Designing a minibinder against an aconitase X swivel domain

The starting design is a 93-residue helical minibinder that lays its first two helices against an aconitase X swivel domain-containing protein from an unclassified Mesorhizobium.

Target, possibly one domain of the protein: MISDALPILALEKPINLWGGLDPRDGTITDGGHPQRGQSIAGKVVILPGTHGSSSGVSILIDAVRRGFGPAAIVVRRPDPQIAIASLLARELYGTTLPVKVANADEYSQLEKQRSISVAHLFPSRDQNS

Starting design: DEAEEFLKKLFENLLSVIKFLIKEMQDDDNVSLEFVAKVIRVARKAKETIKVLIDSTDNSEFKKILEDYEKDLSEQIDELLVIYKEAKKKQKQ

Folding the sequences together gives this model.
């Protein structure tokens, strides 16, 4: 079945998690963001960056624990705020927030796609052993 | 180096999130003992990781920063233990 494909939401600009995301439904609420009104919930989010204080990390974690977090986050470079959000979602709430650091070619391709399968985003190393 | 810069920012963000959680829990009449224990566990594990990094780095500037983070985490653990004790007293009523 191809039903394991996840929709991609490629953010056009960085997001301010503090005040720019509603954790109750995953909606982008930042009035200055071109994708205001769209939800991150259940999507593979291509994230160019984050703004704001580490208090925004708590907003993302809150969205995840409520079940309205993204299915995964893809960053071009390791992002300490996103890494801490992923760690704390797991450790404090037992929830998964997968994070991928994509190389330049992969990142650029994902920005232009509408969906991706879980297998392509996170290839299994253990499938044939 | 890039790994040291990432780790500095990682621990800065962790300390800041724990500080935020402490503030939220100090204002919360219904703090979960299980949740506070999880935050304490995360803080203690971070402190142990920092201790390993302190012992393994030859970068004196990075070491000094890590020592400051260790002190900050120790203070946060003390604050969390106070929160835990107060929540436990309320649970007994």
């Amino acid at each position: 079945m191809i039903s394991d494909a996840l929709p991609i939401l490629a953010l056009e600009k960085p997001i301010n998690l503090w005040g720019g995301l509603d954790p109750r439904d995953g909606t982008i609420t930042d009035g200055g963001h071109p994708q205001r009104g769209q939800s991150i919930a259940g999507k593979v989010v291509i994230l160019p960056g984050t703004h704001g204080s580490s208090s925004g990390v708590s907003i993302l974690i809150d969205a995840v624990r409520r079940g309205f977090g993204p299915a995964a986050i893809v960053v071009r470079r390791p992002d300490p705020q996103i890494a801490i959000a992923s760690l704390l979602a797991r450790e404090l709430y037992g929830t998964t927030l997968p994070v991928k650091v994509a190389n330049a070619d992969e990142y650029s391709q994902l920005e232009k796609q509408r969906s991706i399968s879980v297998a392509h985003l996170f290839p299994s190393r253990d499938q044939n052993s | 180096d890039e790994a040291e810069e990432f780790l500095k920012k990682l621990f800065e963000n962790l300390l800041s999130v724990i500080k935020f959680l402490i503030k939220e829990m100090q204002d919360d009449d219904n703090v979960s003992l299980e949740f506070v224990a999880k935050v304490i566990r995360v803080a203690r594990k971070a402190k142990e990781t920092i201790k390993v990094l302190i012992d393994s780095t030859d970068n004196s500037e990075f070491k000094k920063i890590l020592e400051d983070y260790e002190k900050d985490l120790s203070e946060q653990i003390d604050e969390l233990l106070v929160i835990y004790k107060e929540a436990k007293k309320k649970q007994k009523q």

Along binder helix 1, Phe6, Lys9 and Leu10 gather around target Pro80. Binder Asn13, Leu14, Ser16, Val17 and Phe20 continue over target Gln81, Ile84, Leu88, Ser54, Val57 and Ser58. On helix 2, binder Phe35, Lys38 and Val39 surround target Leu92, Val42 rests on target Leu88, and Arg41 forms a salt bridge with target Glu91.

All structures and binding effects here are computed rather than measured, and may be mistaken. Each mutant is made from, and compared with, the working design, meaning the best so far. Residues belong to the binder unless labelled as the target's.

1. What does L10E do? Prediction: the modelled interaction gets much weaker. Leu10, on helix 1, covers target Pro80 and Ile84, whereas the mutant finds no reliable placement. Glutamate probably pays heavily for shedding water against these nonpolar side chains.

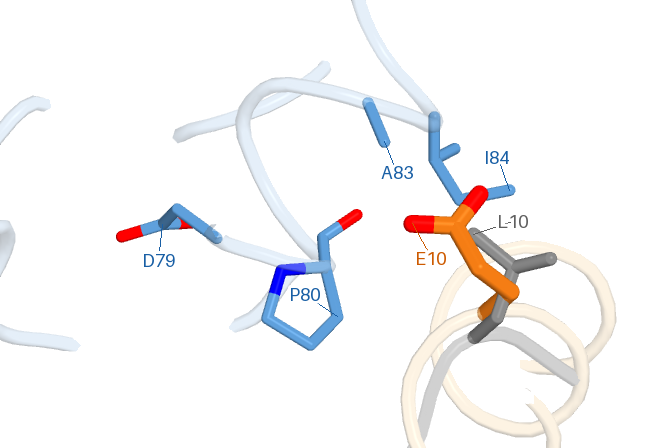
L10E, laid onto the earlier design's pose near target Pro80 and Ile84, with the old side chain gray, the new one orange and target residues blue. These views use one predicted model apiece and draw its polar contacts as dashes; some don't hold up in repeat predictions, and the text doesn't count them.

2. How does N13Q+F35H+R41S fare? Prediction: the effect is negative. Gln13 reaches target Ser54 and Pro80 but leaves Ile84. His35 keeps target Tyr93 and loses Leu92. Ser41 gives up the salt bridge to target Glu91, which Lys45 takes over. Reduced nonpolar coverage may matter, but the three mutations cannot be separated.

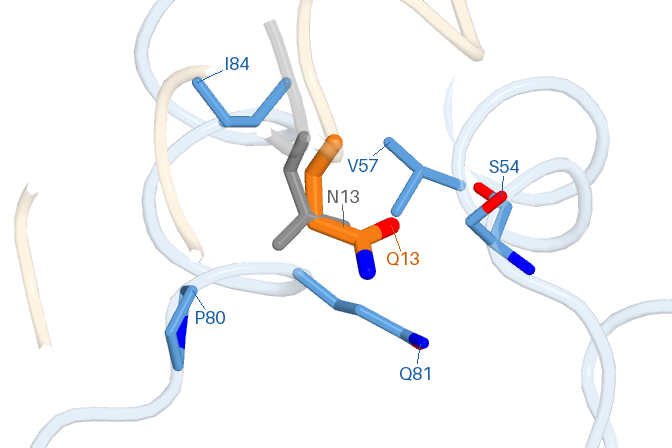
N13Q beside target Ser54, Pro80, Gln81 and Ile84.

3. What follows from K9D+L21I+V39G? Prediction: a large negative effect. Asp9 still lies against target Pro80, and Ile21, like the leucine before it, only grazes target Leu92. Gly39 nearly loses the contact valine makes with that same residue, and a new bridge from Lys45 to target Glu91 does not compensate. Glycine may both leave a gap and loosen helix 2, though the charge reversal at position 9 could contribute.

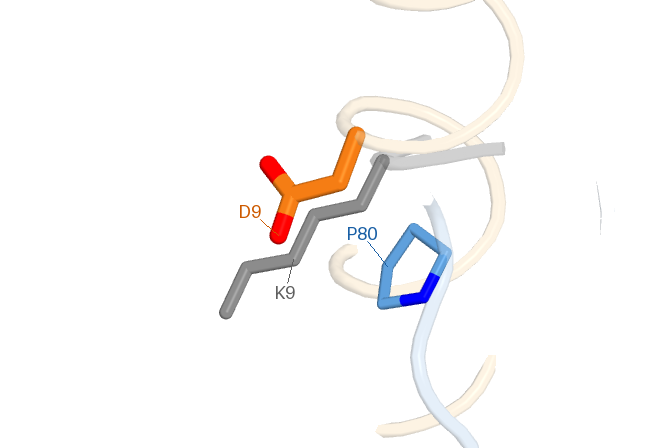
K9D beside target Pro80.

4. What about F20V+F35L+K45S? Prediction: the modelled interaction is essentially unchanged. Val20 draws back from target Ser58, Leu35 retains target Tyr93 but not Leu92, and position 45 has no lasting contact either way. Neither aromatic ring seems essential. The working design stays as it is.

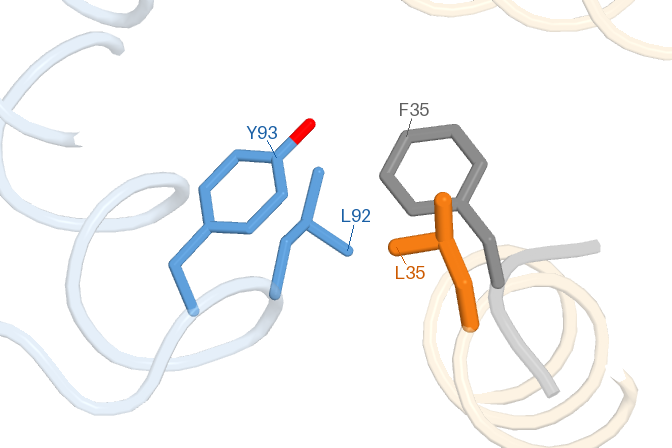
F35L beside target Leu92 and Tyr93.

5. How does F20L+F35L+K38P compare? Prediction: the effect is strongly negative. The mutant has no dependable pose, leaving the former contacts with target Ser58, Leu92 and Tyr93 in doubt. Since F35L is tolerated in mutant 4, proline is the leading suspect: it lacks the backbone NH needed for hydrogen bonding within helix 2.

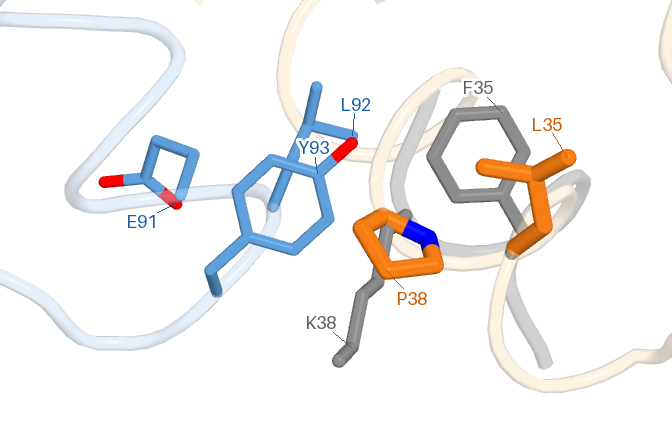
K38P and F35L near target Glu91, Leu92 and Tyr93.

6. What does N13T do? Prediction: the modelled interaction gets stronger. Thr13 keeps asparagine's contacts with target Gln81 and Ile84 and adds target Ser54 and Val57. Nearby, Lys9 now meets target Gln81, and Ser16 meets target Ser55. Threonine's compact branch, bearing a methyl and a hydroxyl, appears to suit this partly polar, partly greasy spot. N13T enters the working design.

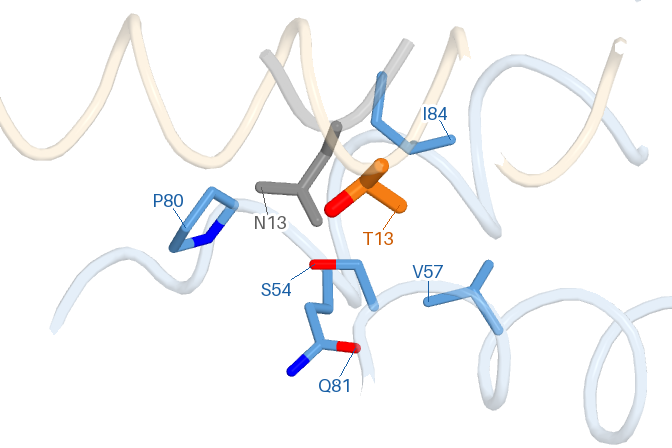
N13T among target Ser54, Val57, Gln81 and Ile84.

7. What comes of F6V+F35Y+K38I? Prediction: a much weaker modelled interaction. No trustworthy pose emerges. The mutations affect both ends of the interface, where Phe6 covers the target's Pro78 to Pro80 stretch and Phe35 and Lys38 flank target Leu92. Losing the ring at 6 or the long, charged chain at 38 could each be costly.

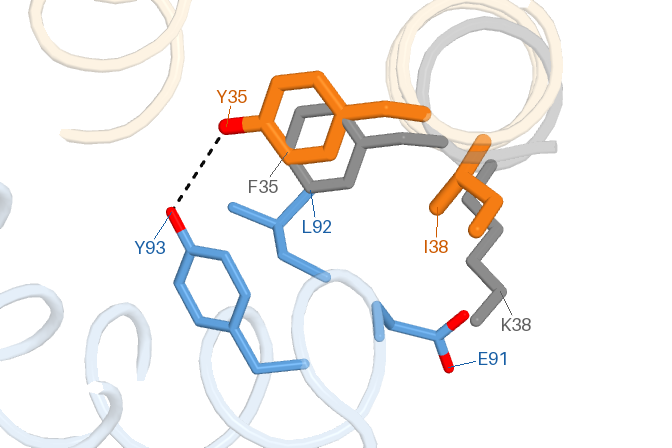
F35Y and K38I near target Glu91, Leu92 and Tyr93.

8. How does S16L fare? Prediction: the effect is neutral. Ser16 touches target Ser55, while leucine touches target Ser54 instead. These small polar residues probably offer a larger hydrophobic side chain little to gain. Ser16 stays.

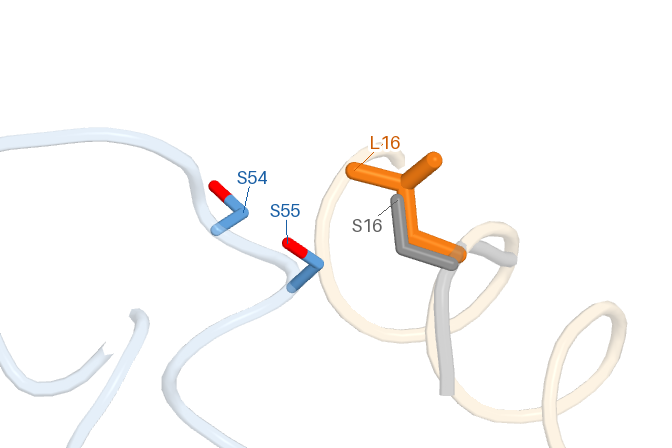
S16L beside target Ser54 and Ser55.

9. What happens with F6M+K9Y+F20S? Prediction: the modelled interaction weakens sharply. Met6 loses target Asp79, Tyr9 trades a hydrogen bond to target Ser54 for one to Gln81, and Ser20 scarcely reaches target Ser58. Leu10 also slips off target Pro80, while Ser16 turns from packing against target Ser55 to hydrogen bonding with it. The new polar contacts apparently cannot offset looser packing along helix 1.

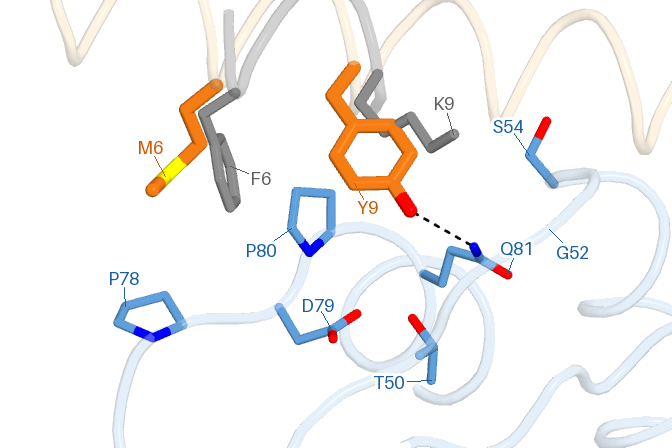
K9Y and F6M near target Ser54, Pro78, Asp79, Pro80 and Gln81.

10. How does L10Q+E12K+V42I compare? Prediction: the effect is negative. Gln10 still meets target Pro80 and Ile84, position 12 stays at the fringe of target Ser54, and Ile42 adds target Leu92 to valine's contacts. Lys9 loses target Gln81. The contacts explain little, but a polar group at 10 is a plausible cost, echoing L10E.

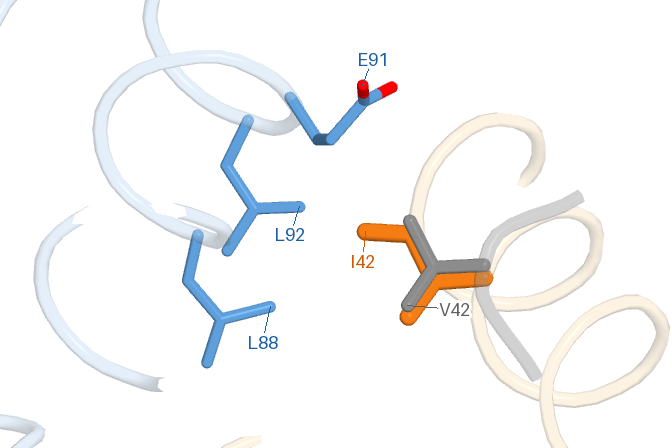
V42I beside target Leu88, Glu91 and Leu92.

11. What does F20V+K38R+D68A do? Prediction: a positive effect. Arg38 lies along target Leu92 as lysine does, and adds a hydrogen bond to that residue's backbone. Val20 maintains contact with target Ser58, and position 68, on helix 3, has no steady contact before or after. Arginine's far-reaching hydrogen-bond donors offer the most visible explanation, although K38R is not tested alone. All three mutations are carried forward.

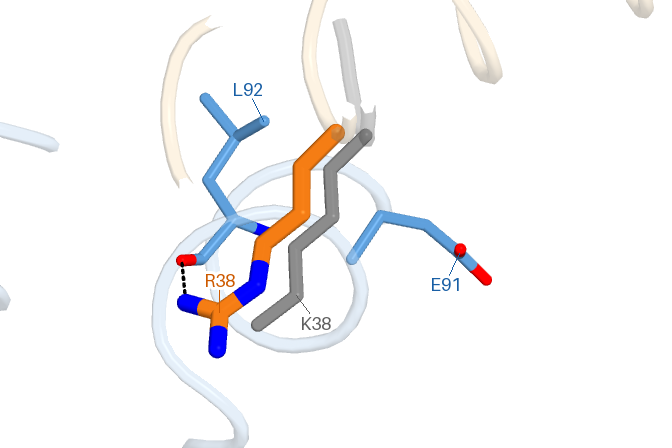
K38R beside target Glu91 and Leu92.

12. What about F6W? Prediction: the modelled interaction holds about level. Trp6 keeps target Pro80 but loses Pro78 and Asp79, and Leu10 no longer reaches target Pro80. Aromatic rings pack well on proline, so the broader ring may make up for the narrower reach. Phe6 is retained.

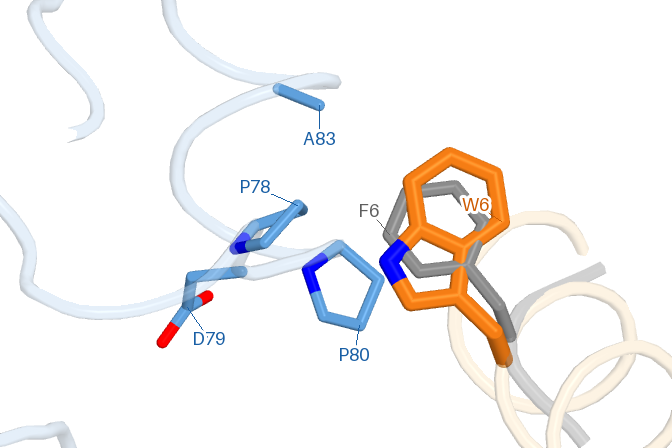
F6W beside target Pro78, Asp79 and Pro80.

13. How does V20T+F35W+R41N fare? Prediction: the modelled interaction gets weaker. Thr20 leaves target Ser58 and only brushes Ser55, which Ser16 stops packing against. Trp35 preserves the contacts with target Leu92 and Tyr93. Asn41 cannot form a salt bridge to target Glu91, and Lys45 again steps in. Together with mutant 2, this suggests that Lys45 does not fully replace Arg41, though other mutations cloud both cases.

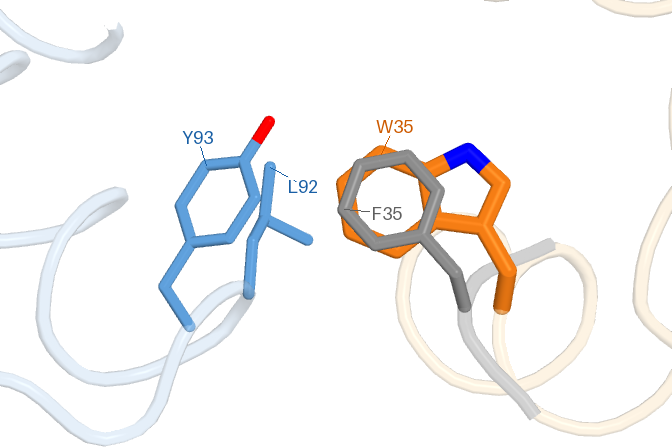
F35W beside target Leu92 and Tyr93.

14. What follows from F6I+T13L+S16N? Prediction: the negative effect is large. Ile6 loses hold of the target altogether. Leu13 keeps threonine's contacts and adds target Pro80, Asn16 leaves target Ser55 and hydrogen bonds to Ser54, and Val42 comes away from target Leu88. The missing ring is a likely cost, and the bulkier residue at 13 may also shift how the binder sits.

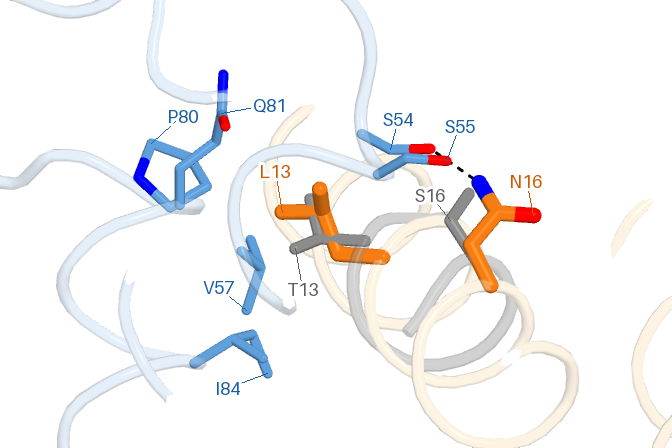
T13L and S16N near target Ser54, Ser55, Val57 and Ile84.

15. What happens with V20I+F35L+I65T? Prediction: no appreciable effect. Ile20 rests on target Ser55 in place of Ser58, Leu35 covers target Leu92 and Tyr93 as phenylalanine does, and position 65 on helix 3 makes no stable contact in either form. Positions 20 and 35 again seem to accept some hydrophobic substitutes. None of these mutations is kept.

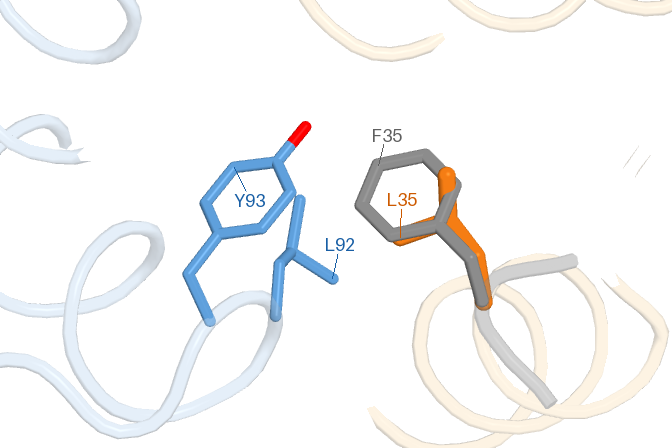
F35L beside target Leu92 and Tyr93.

16. How does L10A+L14I+K71A compare? Prediction: the effect is positive. Ala10 lets go of target Pro80 but keeps Ile84, and Ile14 shifts from target Leu88 to Ile84. Thr13 loses target Gln81, while position 71 on helix 3 remains without a steady partner. The contacts alone do not explain the gain. Perhaps the smaller, still nonpolar alanine lets helix 1 settle more comfortably around target Ile84. All three mutations join the working design.

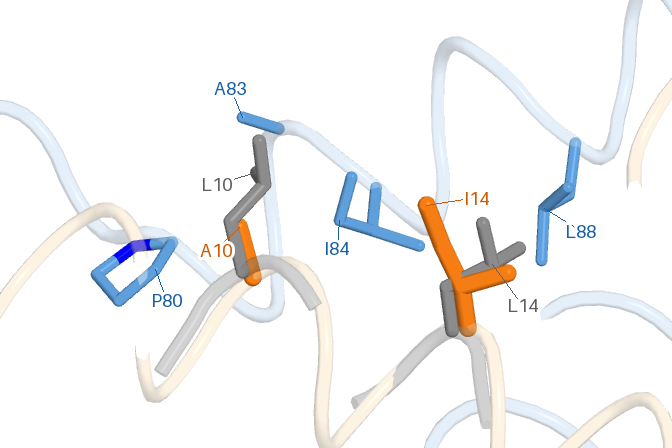
L10A and L14I near target Pro80, Ile84 and Leu88.

17. What comes of I14Y+V17I+L21M? Prediction: the modelled interaction gets far weaker. Tyr14 reaches target Leu88 as well as Ile84, Met21 settles on target Leu92, and Thr13 regains target Gln81. However, positions 17 and 20 both lose target Ser58, and Val42 moves from target Leu88 to Leu92. Added bulk in the middle of the interface may wedge the surfaces apart.

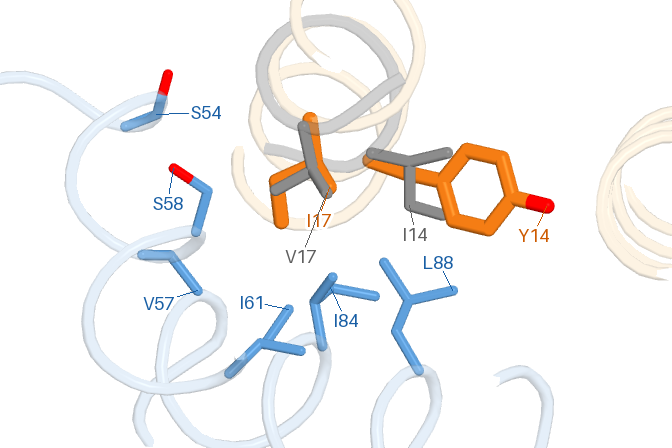
V17I and I14Y near target Val57, Ser58, Ile84 and Leu88.

18. What does R38W do? Prediction: a strongly negative effect. Arginine both packs against target Leu92 and hydrogen bonds to its backbone, whereas tryptophan merely skims target Glu91 and Leu92. This lone mutation shows that position 38 matters, and suggests that a rigid ring cannot stand in for a long, flexible donor. Arg38 stays.

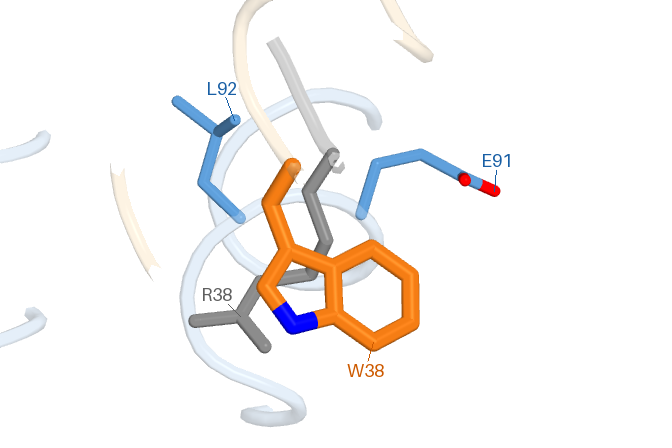
R38W beside target Glu91 and Leu92.

The best design overall is mutant 16, which differs from the start by L10A+N13T+L14I+F20V+K38R+D68A+K71A. Its modelled interaction is much stronger than the starting design's, and its interface is predicted with confidence.

Final design: DEAEEFLKKAFETILSVIKVLIKEMQDDDNVSLEFVARVIRVARKAKETIKVLIDSTDNSEFKKILEAYEADLSEQIDELLVIYKEAKKKQKQ

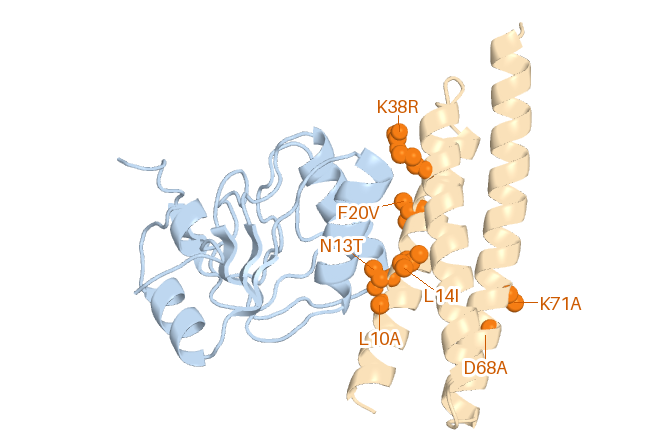
The whole final complex, with the target pale blue, the binder pale orange and the side chains that differ from the start as orange spheres.

For this target, the predictions favor an aromatic ring at position 6 over target Pro80, with Lys9 alongside, hydrogen bonded to target Ser54. In the middle they favor compact side chains: Ala10 and Ile14 on target Ile84, Thr13 between target Ser54, Val57 and Ile84, and Val17 on target Val57, Ser58 and Leu88. On helix 2 they favor Val39 and Val42 over target Leu92 and Leu88, Arg38 reaching the backbone of target Leu92, and Arg41 paired with target Glu91, which Lys45 also bridges in the final design. Position 16 accepts serine or leucine, and positions 20 and 35 allow some hydrophobic variety.

The predictions most directly disfavor glutamate at 10 and tryptophan at 38. With less certainty, because the mutations come in groups, they argue against a nonaromatic residue at 6, longer side chains at 13, added bulk around 14 and 17, loss of the positive charge at 41, and proline or glycine within helix 2.